# Side-chain replacements in a minibinder against 5'-methylthioadenosine/adenosylhomocysteine nucleosidase

The target was bacterial 5'-methylthioadenosine/adenosylhomocysteine nucleosidase.

Target sequence: VNIILSAIGADTVIREFKAESIIFTGVAGAVDNKLNIADMVVSKDLVQHDVDLTAFGRPMGLIPGSESIEFKADKNLIDIAYESAVKVLGKDKVKIGRIATGDQFIADKDKVEMIGKVFGASAVEMEGGAVAQVAHLYNIPFVVLRAVSDKADGSAKITYEDFVIIAANNSANIVKEMLKKIK

Starting binder sequence: MVLVGIFYKRTDGSGEFDPRVLIPPDPERGLDLDRAADTVRNLLAEAIRISRADPDVAAGVLILIRSPDPNQ

Predicted structure:
Amino acid sequence: VNIILSAIGADTVIREFKAESIIFTGVAGAVDNKLNIADMVVSKDLVQHDVDLTAFGRPMGLIPGSESIEFKADKNLIDIAYESAVKVLGKDKVKIGRIATGDQFIADKDKVEMIGKVFGASAVEMEGGAVAQVAHLYNIPFVVLRAVSDKADGSAKITYEDFVIIAANNSANIVKEMLKKIK
Amino acid sequence: MVLVGIFYKRTDGSGEFDPRVLIPPDPERGLDLDRAADTVRNLLAEAIRISRADPDVAAGVLILIRSPDPNQ
């Protein structure tokens, strides 16, 4: 999925539908080798791992015009998402972590290691950073939830249909718990 | 009000937000949590399946929260 497409969606829900906060769900590859398939990552923040203006002396990942590399999720939404995810899955299956976004499907062990080392990311995917950036631009609180679909280094997979059922159910149940807590 | 939608990329390279379900505010009854959960479940399953079938198409489920007062 295209970073631009995700940014358009975030802009639409803010501008046309007057969103006051955003929860974004989806799947991601695990960068942290302690994460297992179907574990849930709750975003601490998001970075775009493929923004590279280092030729101009900028740090890796810093988007022009941004004051920081990361886009922080909302503290209250993080707490609600974490509590909800732990209730649904148990503490062992939930992590609060950094999510790295780019317009690349990451399946190469060296790239996974680089993303983990350079950015401190727990998970990698292709949409969340765009949503976070737009939400930040509009000062809209957000949180991103990502079910682990694979180990990004290629070391583990689940049958895709079994994963679809598990991920959809877990995410729906977590969002249901979150909505009970959001006023 | 909770809005749940899916993003996807068209084969012609265009993209759009497809708001599949709007759950309007109901100040007397509150948010229908089971309907919201079912919507998230169905759309996320669809997004995962679409992404598997076509690597140029992927989606996530955006859930927005806004004031339940439609008179603003």
């Amino acid at each position: 999925v295209n970073i631009i497409l995700s940014a358009i969606g975030a802009d639409t829900v803010i501008r046309e539908f007057k969103a006051e906060s955003i929860i974004f769900t989806g799947v991601a590859g695990a960068v942290d080798n302690k994460l297992n398939i179907a574990d849930m990552v709750v975003s601490k923040d998001l970075v775009q791992h493929d923004v590279d203006l280092t030729a101009f002396g900028r740090p890796m990942g810093l988007i022009p015009g941004s004051e920081s590399i990361e886009f922080k999720a909302d503290k209250n939404l993080i707490d609600i998402a974490y509590e909800s995810a732990v209730k649904v899955l148990g503490k062992d299956k939930v992590k609060i972590g950094r999510i790295a976004t780019g317009d690349q499907f990451i399946a190469d062990k060296d790239k996974v290691e680089m993303i983990g080392k350079v950015f401190g990311a727990s998970a990698v995917e292709m949409e969340g950073g765009a949503v976070a950036q737009v939400a930040h631009l509009y000062n809209i609180p957000f949180v991103v939830l990502r079910a682990v679909s694979d180990k990004a280094d290629g070391s583990a997979k689940i049958t895709y249909e079994d994963f679809v059922i598990i991920a959809a159910n877990n995410s729906a149940n977590i969002v249901k718990e979150m909505l009970k807590k959001i006023k | 009000m909770v809005l749940v939608g899916i993003f996807y990329k068209r084969t012609d390279g265009s993209g759009e937000f497809d708001p599949r379900v709007l759950i309007p505010p109901d100040p007397e009854r509150g948010l229908d949590l089971d309907r919201a959960a079912d919507t998230v479940r169905n759309l996320l399953a669809e997004a995962i399946r679409i992404s598997r079938a076509d690597p140029d198409v992927a989606a996530g489920v955006l859930i927005l929260i806004r004031s339940p007062d439609p008179n603003q």

All structures and binding effects described here were predicted by computation, and none was measured.

## The binder's helix and third strand

In round 1, the replacement R41H in the binder's helix was predicted to be neutral. Arginine had lain against target A168 and A172 and hydrogen-bonded to N169. Histidine touched target A168 and N169 and bonded to the latter's backbone, apparently an even exchange. The starting sequence remained the working design.

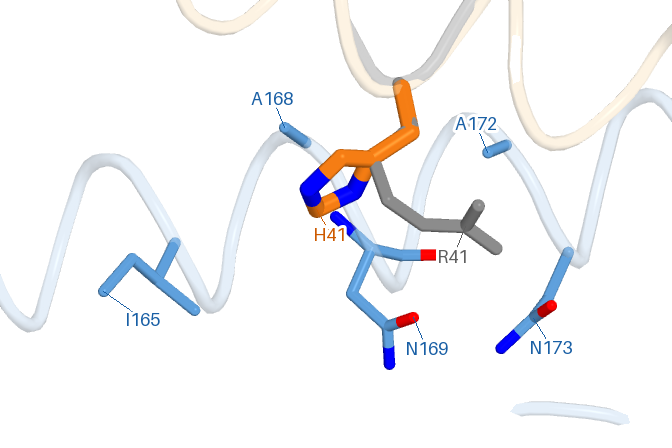
Binder R41H near target A168, N169 and A172, with the old side chain gray, the new one orange and target residues blue. Here and below, any dashes link polar atoms that lie close in one sampled model; the discussion ignores those that don't recur across predictions.

Round 2 introduced L62M in the third strand, and computed binding went up. Both side chains contacted target V13, F24 and V131, but methionine traded G9 for A10 and I22. Binder A59 also gained a backbone hydrogen bond with target V27. In this background, the flexible, unbranched methionine may have helped the strand settle against the hydrophobic patch. L62M was carried forward.

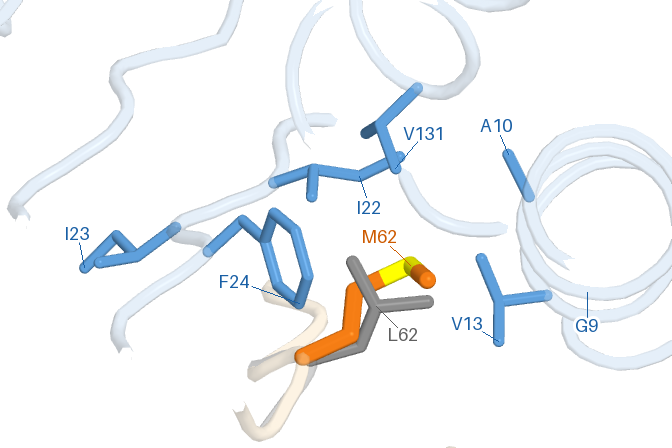
Binder L62M among target A10, V13, I22, F24 and V131.

Round 3 combined P24E, R52H, A58S and S67K, which together were predicted to be strongly beneficial. In the third strand, A58 had touched target V1 and E127, whereas serine hydrogen-bonded to E127 and contacted M126. Binder loop residue K67 kept a backbone hydrogen bond to target E20 and reached K183. Binder H52 stayed against target Y160, and loop position 24 had no lasting contact in either form. Elsewhere, binder F7 gained target A10 and E127, and binder M1 gained target F17.

The serine hydroxyl plausibly suited its acidic partner, but no replacement was tested alone. All four entered the working design.

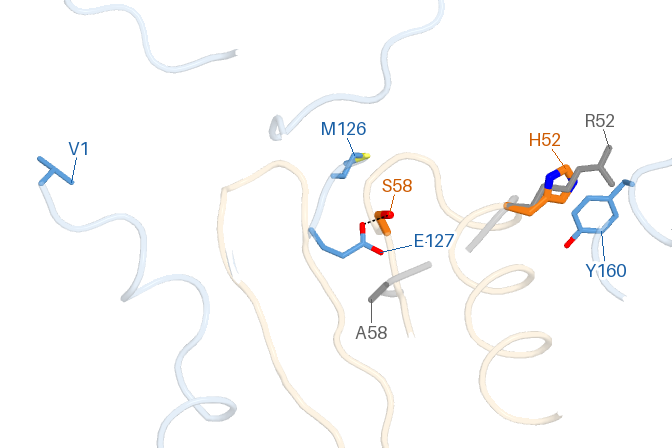
Binder A58S and R52H with target V1, M126, E127 and Y160.

With H52K, V57I, M62L and K67A in round 4, computed binding was essentially unchanged. Binder K52 still met target Y160, position 57 stayed out of steady contact, and A67 kept the backbone bond to target E20 while losing K183. Leucine at 62 now matched methionine's contacts with target I22, F24 and V131, suggesting that methionine's earlier advantage depended on context. The set was not adopted.

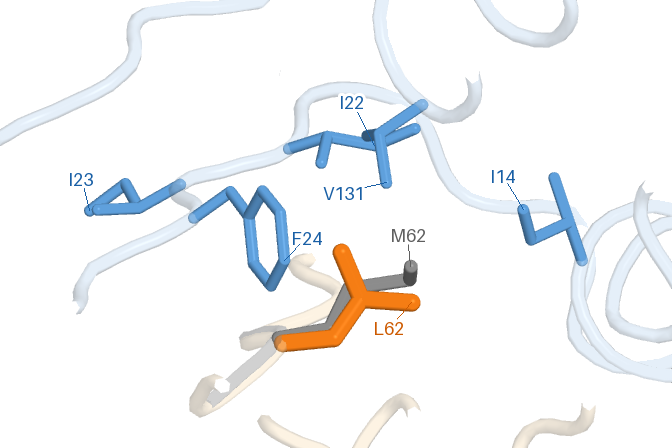
Binder M62L beside target I22, F24 and V131.

Round 5 tested T11F, L33F, A59K and M62L, and computed binding went down sharply. Binder loop position 11 lost target Q104, and L62 touched target G9 instead of I22. Binder F33 preserved leucine's contacts, while K59 added backbone hydrogen bonds with target V27 and E127. In the first strand, binder M1 and L3 lost target F17, and binder F7 lost target A10. That rearrangement may have outweighed the new bonds, and the set was discarded.

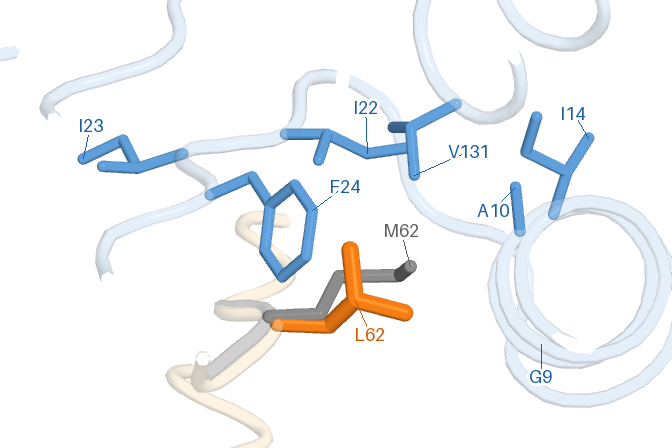
Binder M62L with target G9, I22, F24 and V131.

A36P, A37S, S58D and M62F, in round 6, were predicted to be strongly deleterious and were not kept. Aspartate at 58 replaced the hydrogen bond to target E127 with a nearby like charge. Binder P36 contacted target L179, but proline tends to disrupt helices. Binder S37 bonded to the backbone of target A172, and F62 spread onto target G9, A10 and V13 while leaving I22. Repulsion, helix strain and crowding were all plausible causes.

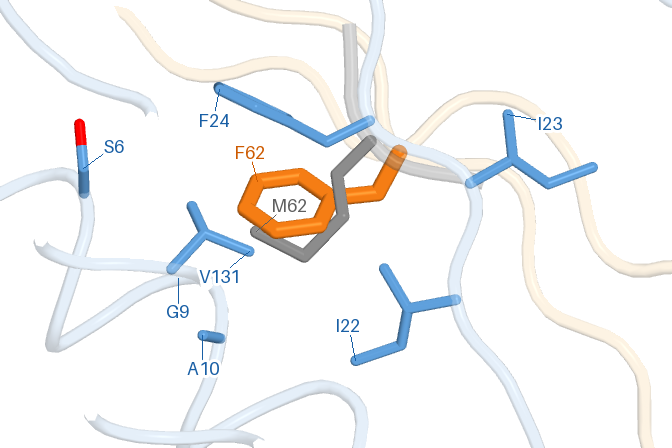
Binder M62F near target G9, A10, I22, F24 and V131.

Round 7 made A36V alone, with a neutral predicted effect. Alanine had only grazed target L179, whereas valine rested against it. However, binder L31 lost its own contact with that residue, so one hydrophobic contact may simply have replaced another. The working design kept alanine.

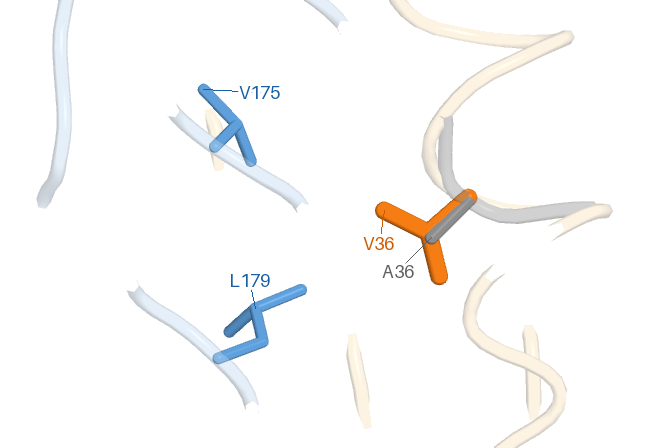
Binder A36V beside target V175 and L179.

Computed binding went down in round 8, which combined V2W, T11L, R49N and G60M. Binder W2 reached target I182 and K183, and L11 moved from target Q104 to L5. Binder N49 gave up the salt bridge with target E161, while M60 met target S6 and F24 but lost glycine's backbone bond to E127. The binder shifted on the target. The new packing apparently did not make up for the lost polar contacts, and the set was dropped.

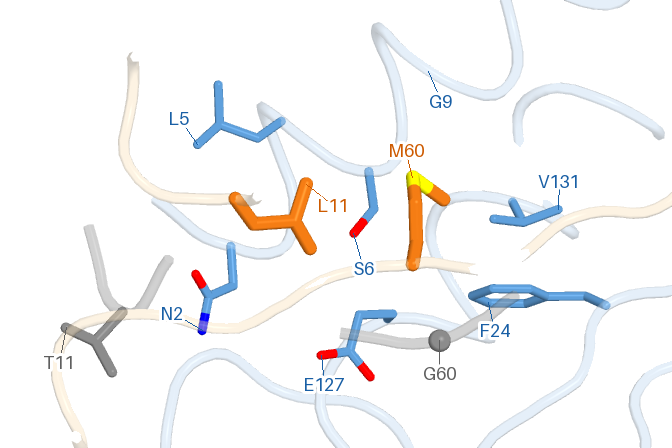
Binder G60M and T11L with target L5, S6, F24 and E127.

## The target's terminal helix, edge strand and nearby surfaces

The helix replacement A37Q, in round 9, left computed binding about level and was not retained. Glutamine kept alanine's contacts with target A172 and K176 and added hydrogen bonds to N173 and K176, while binder R41 lost target A172. Such bonds may gain little when they merely replace bonds to water.

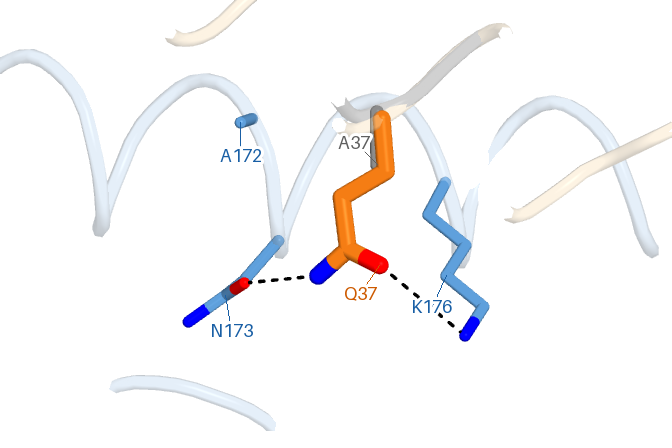
Binder A37Q next to target A172, N173 and K176.

Round 10 placed I65L in the third strand and was predicted to be neutral. Both isomers paired through their backbone with target E20 and S21 and lay against I23, L179 and I182. The site seemed indifferent to where the aliphatic side chain branched, and isoleucine stayed.

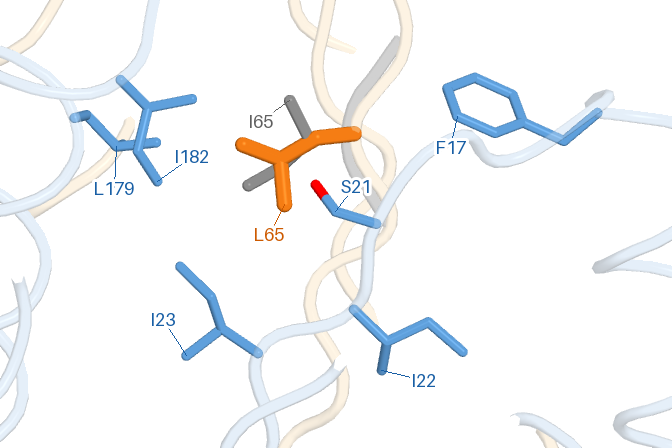
Binder I65L among target S21, I23, L179 and I182.

Round 11 brought together G15A, E16D, A45Q and I48P, and computed binding fell steeply. In the second strand, A15 lost glycine's backbone pairing with target S6, and D16 had no stable partner. In the helix, Q45 gained packing against target V164 and A168, but P48 left target V27 and V164 for Y160. The binder also changed position. A helical proline or the loss of glycine's flexibility could have been responsible, and none of the four was kept.

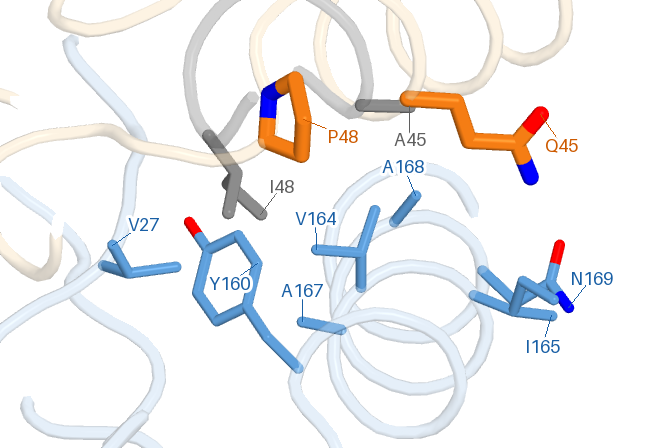
Binder I48P and A45Q with target V27, Y160, V164 and A168.

In round 12, K9Q, L31W, L64M and R66T were predicted to be deleterious. Glutamine at first-strand position 9 bonded to target S6 but lost lysine's salt bridge with D103 and hydrogen bond to the M126 backbone. Binder W31 remained on target L179, M64 exchanged target I22 for V13, and T66 no longer reached target E20. Losing the charge pair was a plausible cost, though it was not isolated. The working design was unchanged.

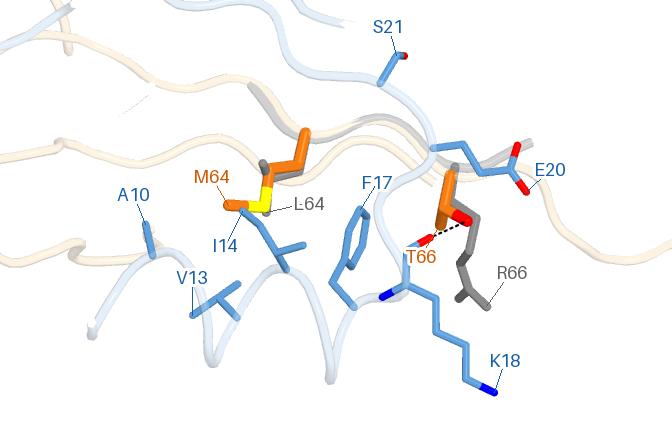
Binder L64M and R66T near target V13, I14, F17, K18 and E20.

Round 13 tested the single helix replacement D34M, which was predicted to be strongly deleterious. Aspartate had formed a salt bridge with target K176, whereas methionine only lay against the lysine. Farther away, binder M1 lost target F17, and binder F7 moved from target A10 and E127 toward S6 and G9. The charge pair probably helped position the wider interface, and D34 was retained.

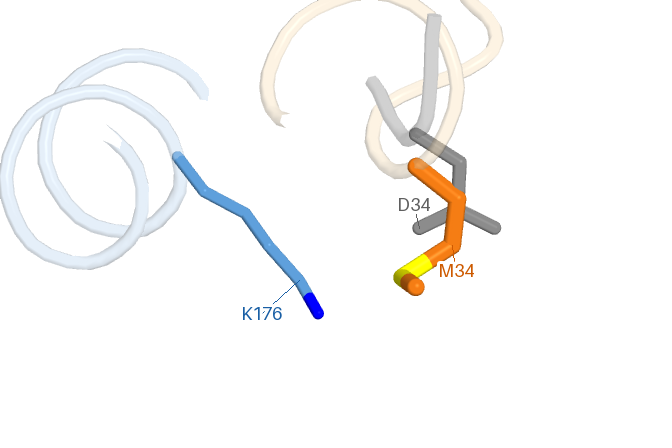
Binder D34M beside target K176.

With A59R alone in round 14, computed binding went down. This third-strand alanine had scarcely met target E127, while arginine reached F105 and made backbone hydrogen bonds with V27, E127 and R146 on the target. Yet binder M1 and L3 lost target F17, and binder F7 lost target A10, as in the set containing A59K. A long, positive side chain here may have gained local contacts at the first strand's expense. Alanine was kept.

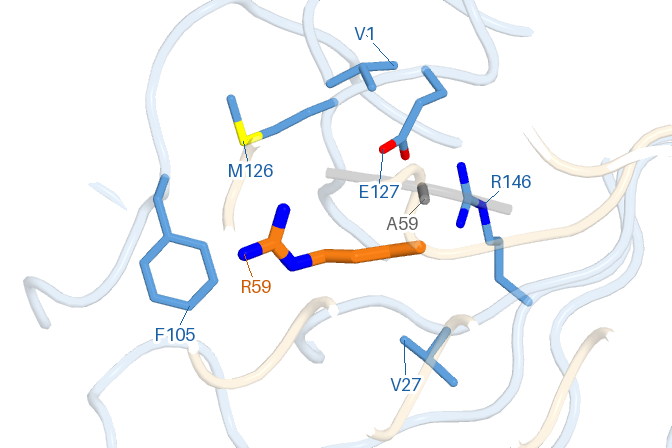
Binder A59R with target V27, F105, E127 and R146.

Round 15 shortened a third-strand side chain with R66A, and computed binding held steady. Alanine still touched target F17 but lost the hydrogen bond to its backbone and the contacts with K18 and E20. Binder L22 gained target F17, perhaps compensating. The arginine appeared dispensable, although it stayed in the working design.

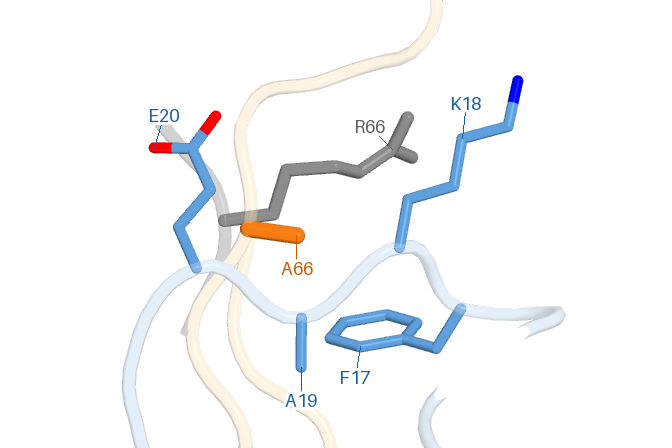
Binder R66A alongside target F17, K18 and E20.

A37R, in round 16, was predicted to be neutral and was not adopted. Arginine retained alanine's contacts with target A172 and K176 and added N173, but brought a positive charge close to that lysine. Together with A37Q, this suggested that the position had room for long polar side chains without profiting from them.

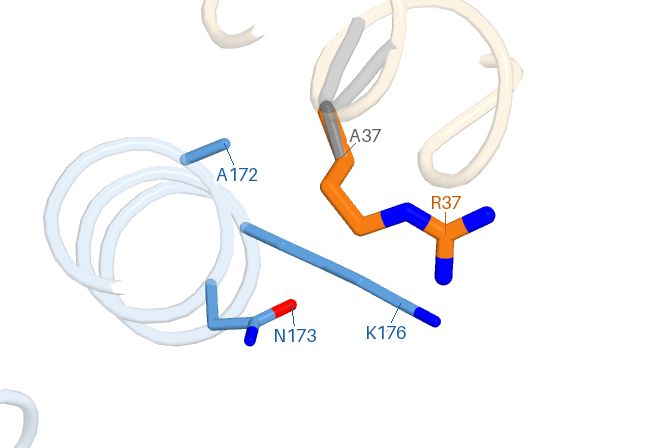
Binder A37R facing target A172, N173 and K176.

## The hydrophobic center of the interface

Round 17 combined L33W, I48L, M62F and I63F, and computed binding dropped by a large margin. Binder W33 and L48 kept their predecessors' packing partners, F62 added target G9, A10 and V13, and F63 added target T25. However, the binder moved, and its F7 lost target A10 and F24. The adjacent new rings may have overfilled the center and displaced F7. The set was rejected.

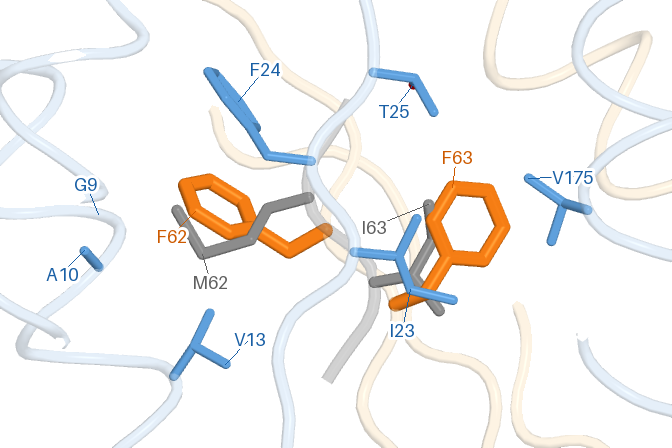
Binder M62F and I63F among target A10, V13, I23, F24, T25 and V175.

F7N, M62R, I63V and L64P, in round 18, were predicted to be strongly deleterious. Binder F7 had contacted target A7, A10, F24, E127, A130 and V131, whereas asparagine only brushed S6 and E127. Binder R62 put a charge beside target F24, V63 kept its backbone pairing but lost side-chain packing, and P64 lost target I14, A19 and I22. Each change could have weakened the hydrophobic center, and none was carried forward.

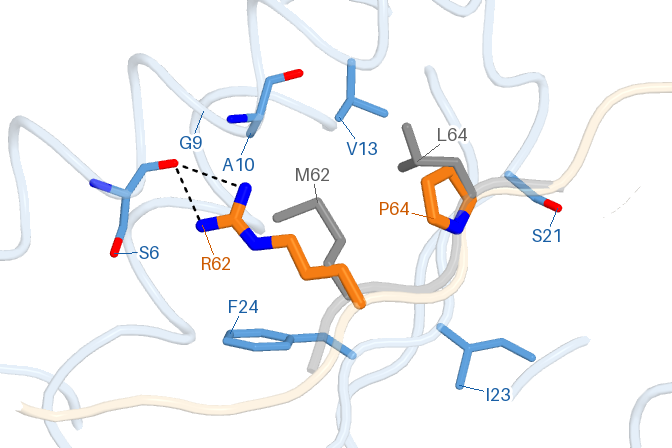
Binder M62R and L64P with target S6, G9, V13 and F24.

## The interface as a whole

The best design was that of round 3, carrying P24E, R52H, A58S, L62M and S67K. Its computed binding was far above that of the start, and its interface was predicted with confidence.

Final binder sequence: MVLVGIFYKRTDGSGEFDPRVLIEPDPERGLDLDRAADTVRNLLAEAIRISHADPDVSAGVMILIRKPDPNQ

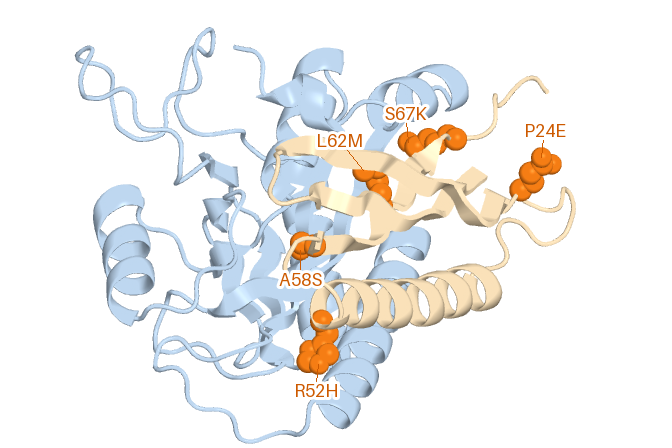
The final complex, with the target pale blue, the binder pale orange and side chains that differ from the start as orange spheres.

The predictions favored a binder strand that paired with the target's edge strand, joining the backbone of binder V61, I63 and I65 to target T25, I23, S21 and E20. Beside it, they favored an aromatic ring at binder position 7 against target A10, F24 and V131, and nonaromatic hydrophobic side chains at binder positions 62 to 65. Nonpolar binder L33, V40, L44 and I48 carried much of the helix's packing.

Among polar contacts, the clearest preference was for an acidic residue at binder position 34, opposite target K176. Evidence from grouped replacements also supported binder K9 near target D103, binder R49 near target E161 and binder S58 near target E127. Binder positions 37, 41 and 66 tolerated the single replacements tried.

The predictions argued against a long, basic residue at binder position 59 and, less directly, against proline in the helix or pairing strand, an acid at 58, and an aromatic or charged residue at 62. Extra local contacts often failed to raise computed binding, and most designs predicted to be worse had lost the contact between binder F7 and target A10.